# Side-chain choices in a minibinder for an HD domain-containing protein

A phenylalanine, set in a helix among leucines, lay at the heart of the modelled binding site on an HD domain-containing protein from Acidaminococcus. Substitutions in a 65-residue helical minibinder were tried against this site, each trial starting from the running best. All structures and outcomes were computed rather than measured.

Target sequence: MLTIPQFLEFPTTEDTSALVSFFLKLLEHKNKGLFLHSQQVANYAVCTAIKMGLPLSEVAAIKTAALLHDIGMVSVPNTILAKYPYFNVKERAAYRRHCLAGASMMENIPGFGHIMKMVLHHHEHWDGSGYPKRLKGVNIPLGARIIAVCDYYDRRCKPCTHNWQWQSAVTPTRIRDLSGIYFDPDVVKAFFDAVAQNDLILEQGSAHA

Starting binder: SAEEEFLLDILAEVLRRVMKRHRGDEARIREVAATQFGVFKKVLRQYYGVSARTLDATKKRTFNE

A model of the two together, with the target as the first chain:
Amino acid sequence: MLTIPQFLEFPTTEDTSALVSFFLKLLEHKNKGLFLHSQQVANYAVCTAIKMGLPLSEVAAIKTAALLHDIGMVSVPNTILAKYPYFNVKERAAYRRHCLAGASMMENIPGFGHIMKMVLHHHEHWDGSGYPKRLKGVNIPLGARIIAVCDYYDRRCKPCTHNWQWQSAVTPTRIRDLSGIYFDPDVVKAFFDAVAQNDLILEQGSAHA
Amino acid sequence: SAEEEFLLDILAEVLRRVMKRHRGDEARIREVAATQFGVFKKVLRQYYGVSARTLDATKKRTFNE
Repeated sequence: MLTIPQFLEFPTTEDTSALVSFFLKLLEHKNKGLFLHSQQVANYAVCTAIKMGLPLSEVAAIKTAALLHDIGMVSVPNTILAKYPYFNVKERAAYRRHCLAGASMMENIPGFGHIMKMVLHHHEHWDGSGYPKRLKGVNIPLGARIIAVCDYYDRRCKPCTHNWQWQSAVTPTRIRDLSGIYFDPDVVKAFFDAVAQNDLILEQGSAHA
Repeated sequence: SAEEEFLLDILAEVLRRVMKRHRGDEARIREVAATQFGVFKKVLRQYYGVSARTLDATKKRTFNE
């Protein structure tokens, strides 16, 4: 039973909340699994952001960005999504455009600039190997760095309840191994402290320092 | 289609919330609704193929309620 603190409401007007609700209904209509995934990512991202000591207004913005991070999947044909992860080059390019499509949907909404950047960059890698802009290190918005870890965890490290084609999913130690490569090391530390502490403890107990 | 009707119902509901929230302030209603309708129109046209004519008709109908 997961709850997000009730005081973490959008720092936006009722009109802006209606827009967020609209986008969430589109995501659910597109694919219920994507909608549920985005809810879980938001829960993990809020916990991680709080652990990092971020102001509540920033935590709320990160929550919104996490909820909407895959909204751009509405631009990806279901026939392509069904082939995940076995894409040809053209299909992979179409799939990767969800970052740009999601950001484009938010482009002219007052007050969404920060959220839009987090959505646009949530697949950037710490070492600059990600997409769409190959941003590196601290040039990646912090909220996008948080969402990247939480998204990877939900998609790759919890395979038995999410999607059977993730049956060869990695253990949570892969996130630690990718610290400093795909993921911001400070975010990885906070994520394990807040969300997956048992996973880290078990792996440390089996490893010799 | 059932998908198009669902999407147009959402659009109408959002516009009704704008009108209700800003009752008596027609300039404010016009400003906020234009911004939100622009966002919805872009998304529904681009990703769901709903015609601009259908979207504009829905906006006009909802505002005349």

That phenylalanine, target F22, met binder I10 from helix 1 and F40 and L44 from helix 2. Polar target residues, including D15, H29 and E107, offered hydrogen bonds and charge around this hydrophobic patch.

## Trial 1: V32H

The predicted grip of the V32H variant loosened. In binder helix 2, valine had rested against target D15, which histidine only grazed. The larger ring probably fitted less well, and a new contact between binder V14 and target A18 did not compensate.

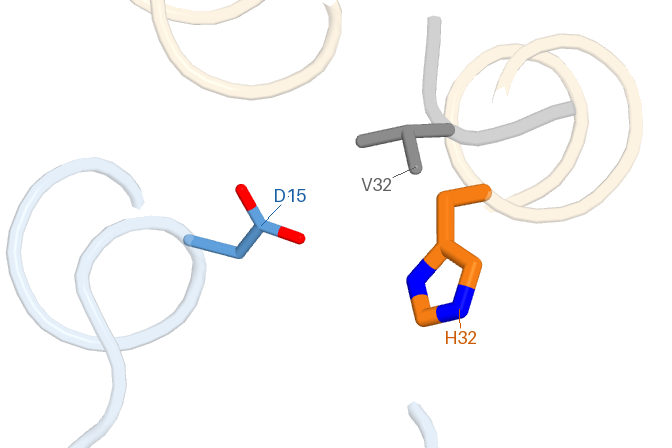
V32H beside target D15, with the old side chain gray, the new one orange and the target blue. Here and below, any dashes link polar atoms that lie close in one sampled model; only those that persist from model to model count as bonds in the text.

## Trial 2: I10L and V43F

Introducing I10L and V43F brought a decline in predicted binding. Leucine kept target F22 and K25 and added L26, while phenylalanine in helix 2 kept target M105 and added L26 and V74. However, binder K42 lost its bonds to target S104 and E107. This trial alone could not assign blame to either substitution.

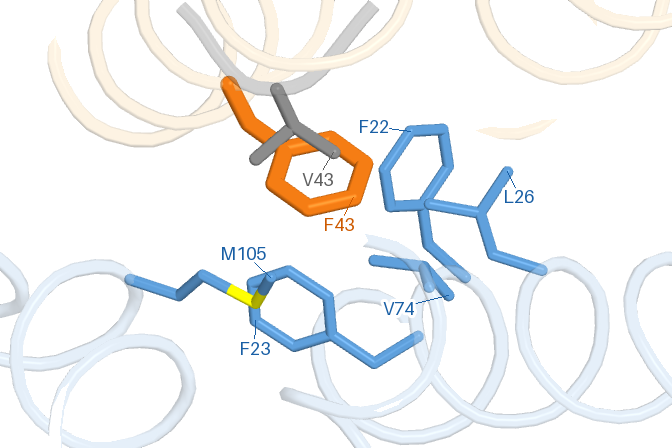
V43F with target F22, F23, L26, V74 and M105.

## Trial 3: H22S and V43A

The computed effect of H22S with V43A was strongly unfavorable. Binder H22 in helix 1 had hydrogen-bonded to target D15, and V43 had touched target M105. Shortening both may have removed two supports, but the variant could not be placed reliably.

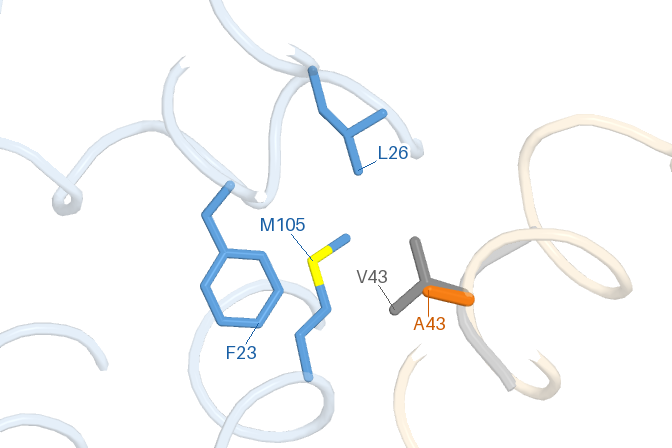
V43A laid onto the earlier design's pose, with target F23, L26 and M105.

## Trial 4: E3P

E3P lowered predicted binding. Near the start of helix 1, glutamate had lain against target H29 and hydrogen-bonded to it. Proline, whose side chain cannot make that bond, hardly reached the histidine, which plausibly explained the loss.

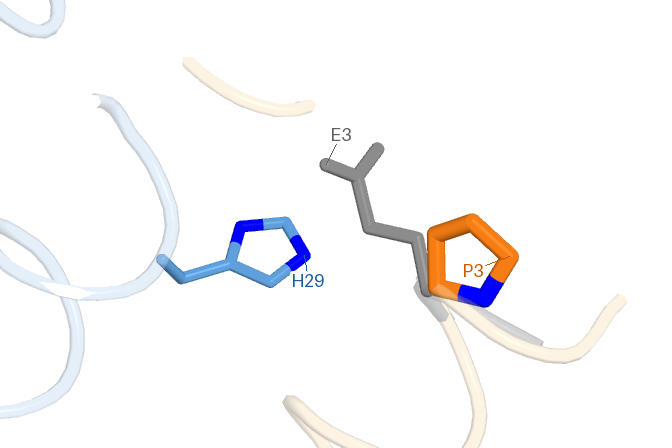
E3P beside target H29.

## Trial 5: V43W and Y48G

With V43W and Y48G, the modelled grip loosened sharply. These helix 2 positions had covered target M105, L26 and V74, and no dependable arrangement emerged for the variant. Tryptophan may have crowded the interface, while glycine removed a ring and may have destabilized the helix.

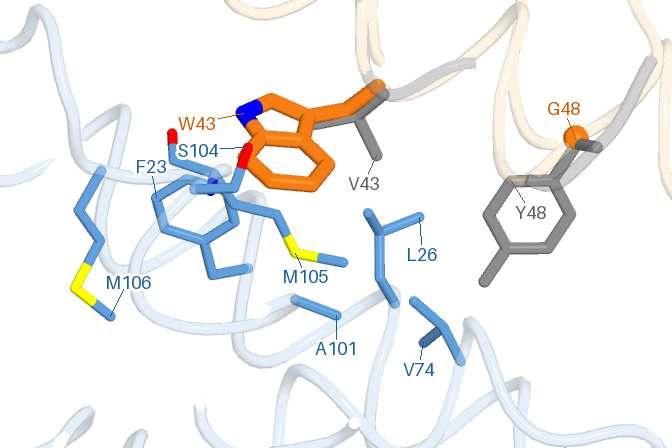
V43W and Y48G laid onto the earlier design's pose, with target F23, L26, V74, A101, S104, M105 and M106.

## Trial 6: K42D

K42D produced a decline in expected binding. The helix 2 lysine had formed a salt bridge with target E107 and hydrogen bonds to the side chain and backbone of S104. Aspartate made no lasting contact, and its negative charge was probably unwelcome near E107.

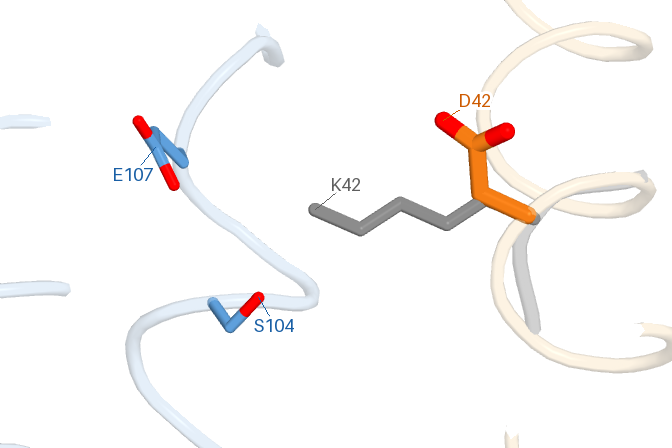
K42D with target S104 and E107.

## Trial 7: I10D

The predicted effect of I10D was unfavorable. Aspartate still touched target F22 and K25 and gained a salt bridge to K25, while contacts with target L26 and H29 appeared elsewhere. The cost of stripping water from a charge beside F22 may have outweighed these additions.

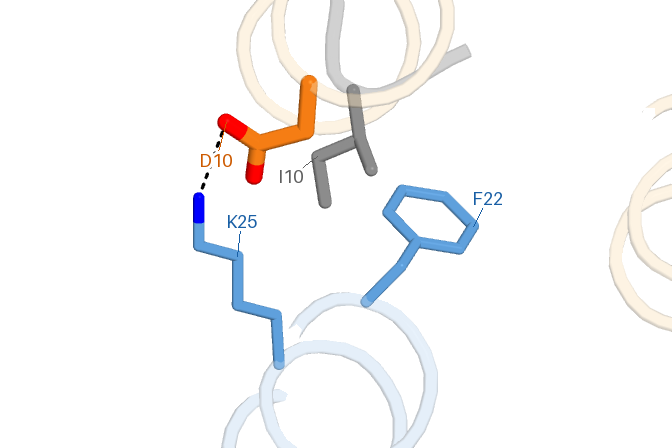
I10D with target F22 and K25.

## Trial 8: V32K

Introducing V32K greatly lowered predicted binding. Valine's partner, target D15, might seem to invite a positive charge, yet the variant had no trustworthy placement. As with histidine, a longer side chain may have been hard to accommodate.

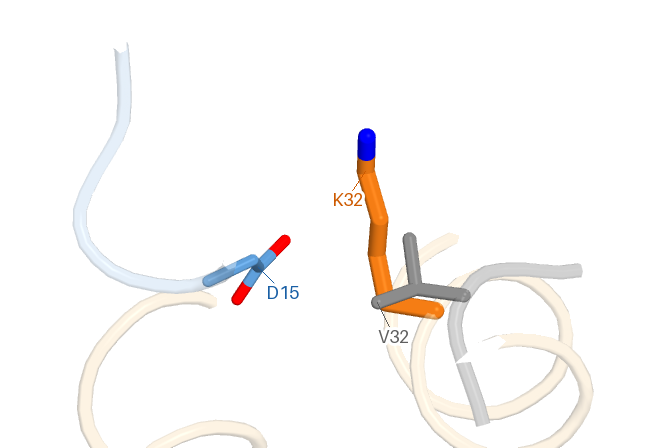
V32K beside target D15.

## Trial 9: R21N and V32W

The computed grip weakened with R21N and V32W. In helix 1, asparagine nearly lost arginine's contact with target E14. Tryptophan met target F10, L19 and P110 instead of D15, and the binder shifted. Helix 1 gained contacts, but others disappeared, including the hydrogen bond from binder Q36 to the backbone of target D15. Either substitution could have contributed.

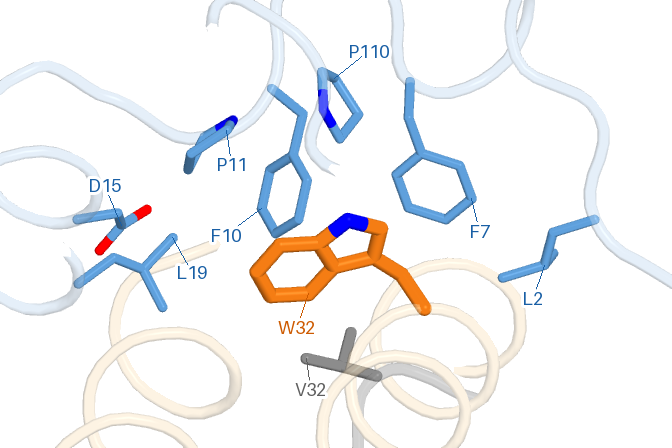
V32W with target L2, F7, F10, P11, D15, L19 and P110.

## Trial 10: Y48L

Y48L gave a decline in modelled binding. Tyrosine had touched target L26 and V74, whereas leucine kept only L26. Neighboring binder Y47 also lost V74, suggesting that the ring at position 48 helped to seat this end of helix 2.

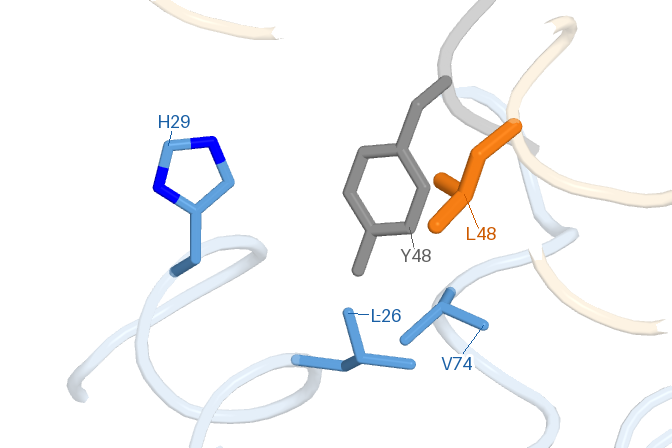
Y48L with target L26, H29 and V74.

## Trial 11: L7R

For L7R, the effect on predicted binding was unfavorable. This helix 1 position merely brushed the target, at L26 before and H29 afterward. Binder Y47 again lost target V74, so the harm may have been indirect. The starting design remained the running best.

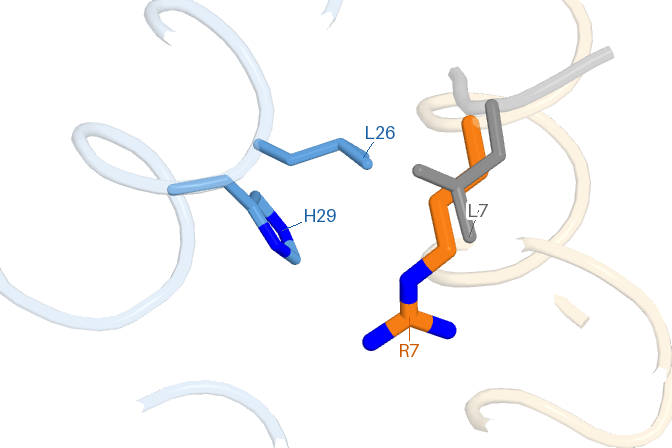
L7R with target L26 and H29.

## Trial 12: I10L

Introducing I10L alone raised predicted binding greatly, and the variant became the running best. Leucine retained target F22 and K25 and also reached L26. It matches isoleucine in size but branches farther from the backbone and favors helices more, either of which may have helped. In hindsight, V43F was the damaging substitution in trial 2.

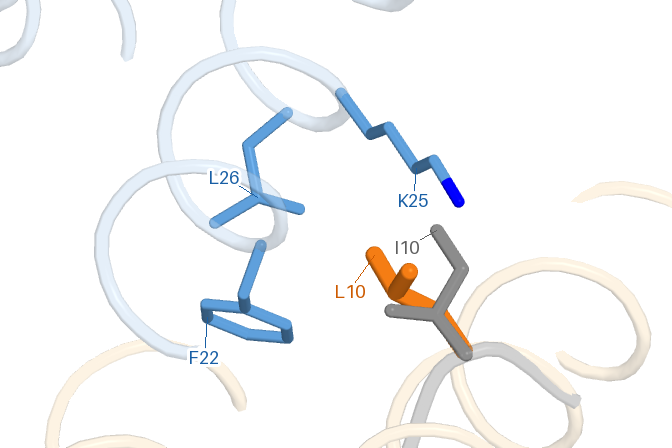
I10L with target F22, K25 and L26.

## Trial 13: Y48L

On the running best, now carrying L10, Y48L again loosened the predicted grip. Both tyrosine and leucine touched target L26. Binder Y47 gained a hydrogen bond to target S104 but lost V74, making that lost contact a plausible cause in both backgrounds.

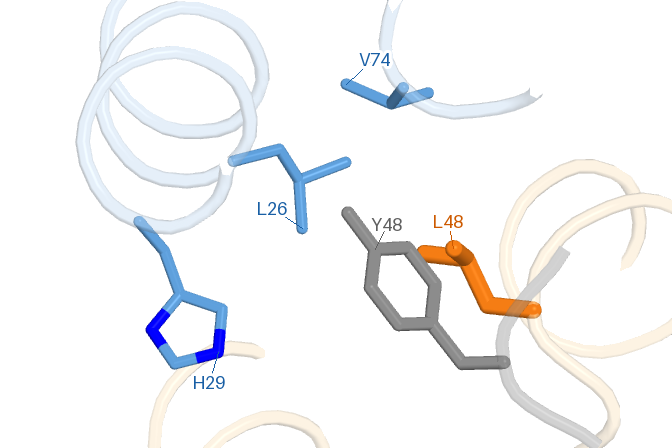
Y48L beside target L26, H29 and V74.

## Trial 14: F40V and K60E

Together, F40V and K60E brought a large improvement in predicted binding, and both were carried forward. Valine kept target F22 but gave up L19, while position 60 in helix 3 had no persistent target contact with either side chain. Binder V43 now reached target F22, and binder R17 hydrogen-bonded to target S17. A smaller residue at position 40 may have let the helices settle closer, although neither substitution was tested alone.

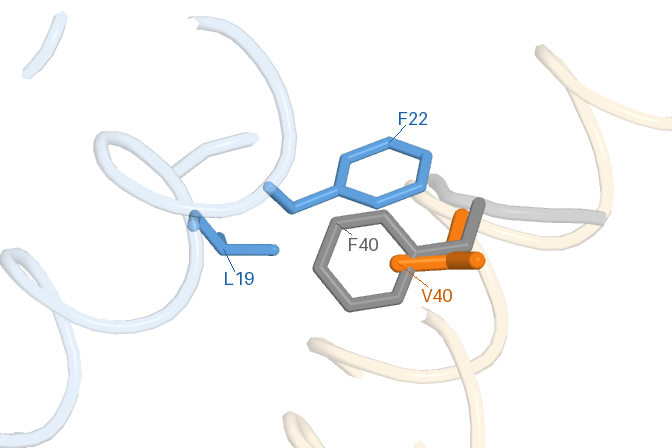
F40V with target L19 and F22.

## Trial 15: L10V and R21H

The computed effect of L10V with R21H was roughly neutral, so the running best stood. Valine lost target L26, histidine preserved arginine's hydrogen bond to target T12 and contact with E14, and binder F6 gained target K25. Reaching L26 from position 10 thus seemed dispensable, at least in this pairing.

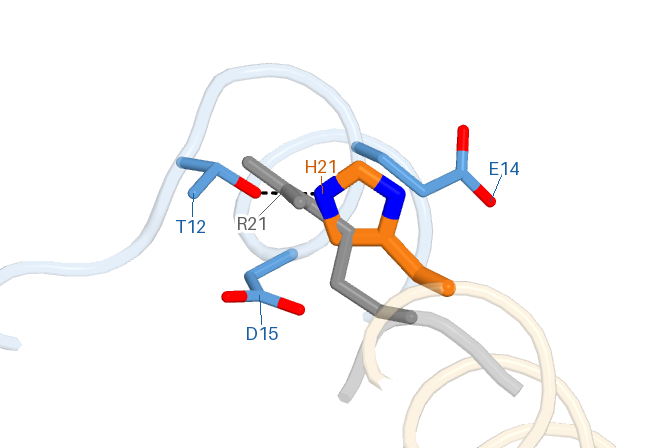
R21H with target T12, E14 and D15.

## Trial 16: R28K and K42Q

Introducing R28K and K42Q left predicted binding about the same, and neither was kept. In helix 2, R28 had only skimmed target F10 and P11, and lysine held no stable contact. Glutamine gave up K42's bonds to target S104 and E107, just grazing S104 and N108. The earlier K42D penalty may therefore have owed more to aspartate itself than to missing bonds.

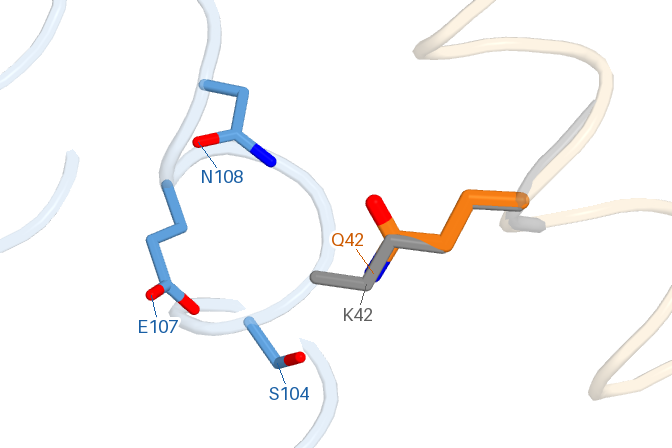
K42Q with target S104, E107 and N108.

## The best design and what the predictions favored

The best design came from trial 14 and carried I10L, F40V and K60E. It was predicted to bind far better than the start, with a confidently modelled interface.

Final binder: SAEEEFLLDLLAEVLRRVMKRHRGDEARIREVAATQFGVVKKVLRQYYGVSARTLDATKERTFNE

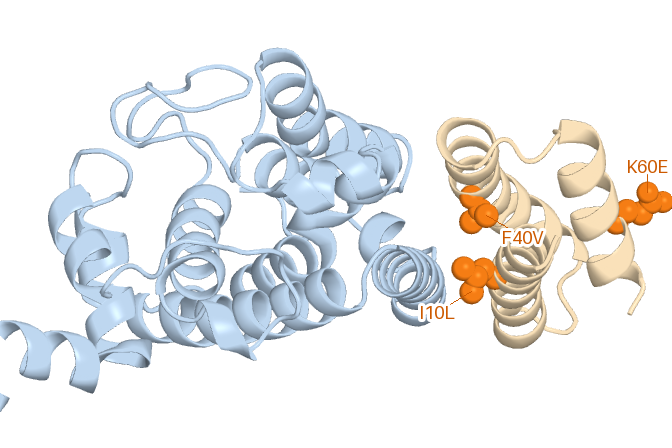
The whole final complex, with the target pale blue, the binder pale orange and the side chains that differ from the start as orange spheres.

The predictions favored aliphatic side chains around target F22, supplied by binder L10, V14, V40, V43 and L44. Leucine beat isoleucine at position 10, although valine served about as well as leucine when paired with R21H. Valine at 40 was favored in the company of E60. Nearby, binder Y47 covered target V74, S75 and M105, and tyrosine was preferred to leucine at 48.

At the polar rim, the favored design had hydrogen bonds from binder E3, R21 and H22 to target H29, T12 and D15, respectively, with compact V32 also against D15. In paired substitutions, position 21 tolerated histidine and position 42 glutamine.

The predictions argued against proline at binder position 3, arginine at 7, aspartate at 10 or 42, and larger side chains at 32 or 43, even where these added contacts.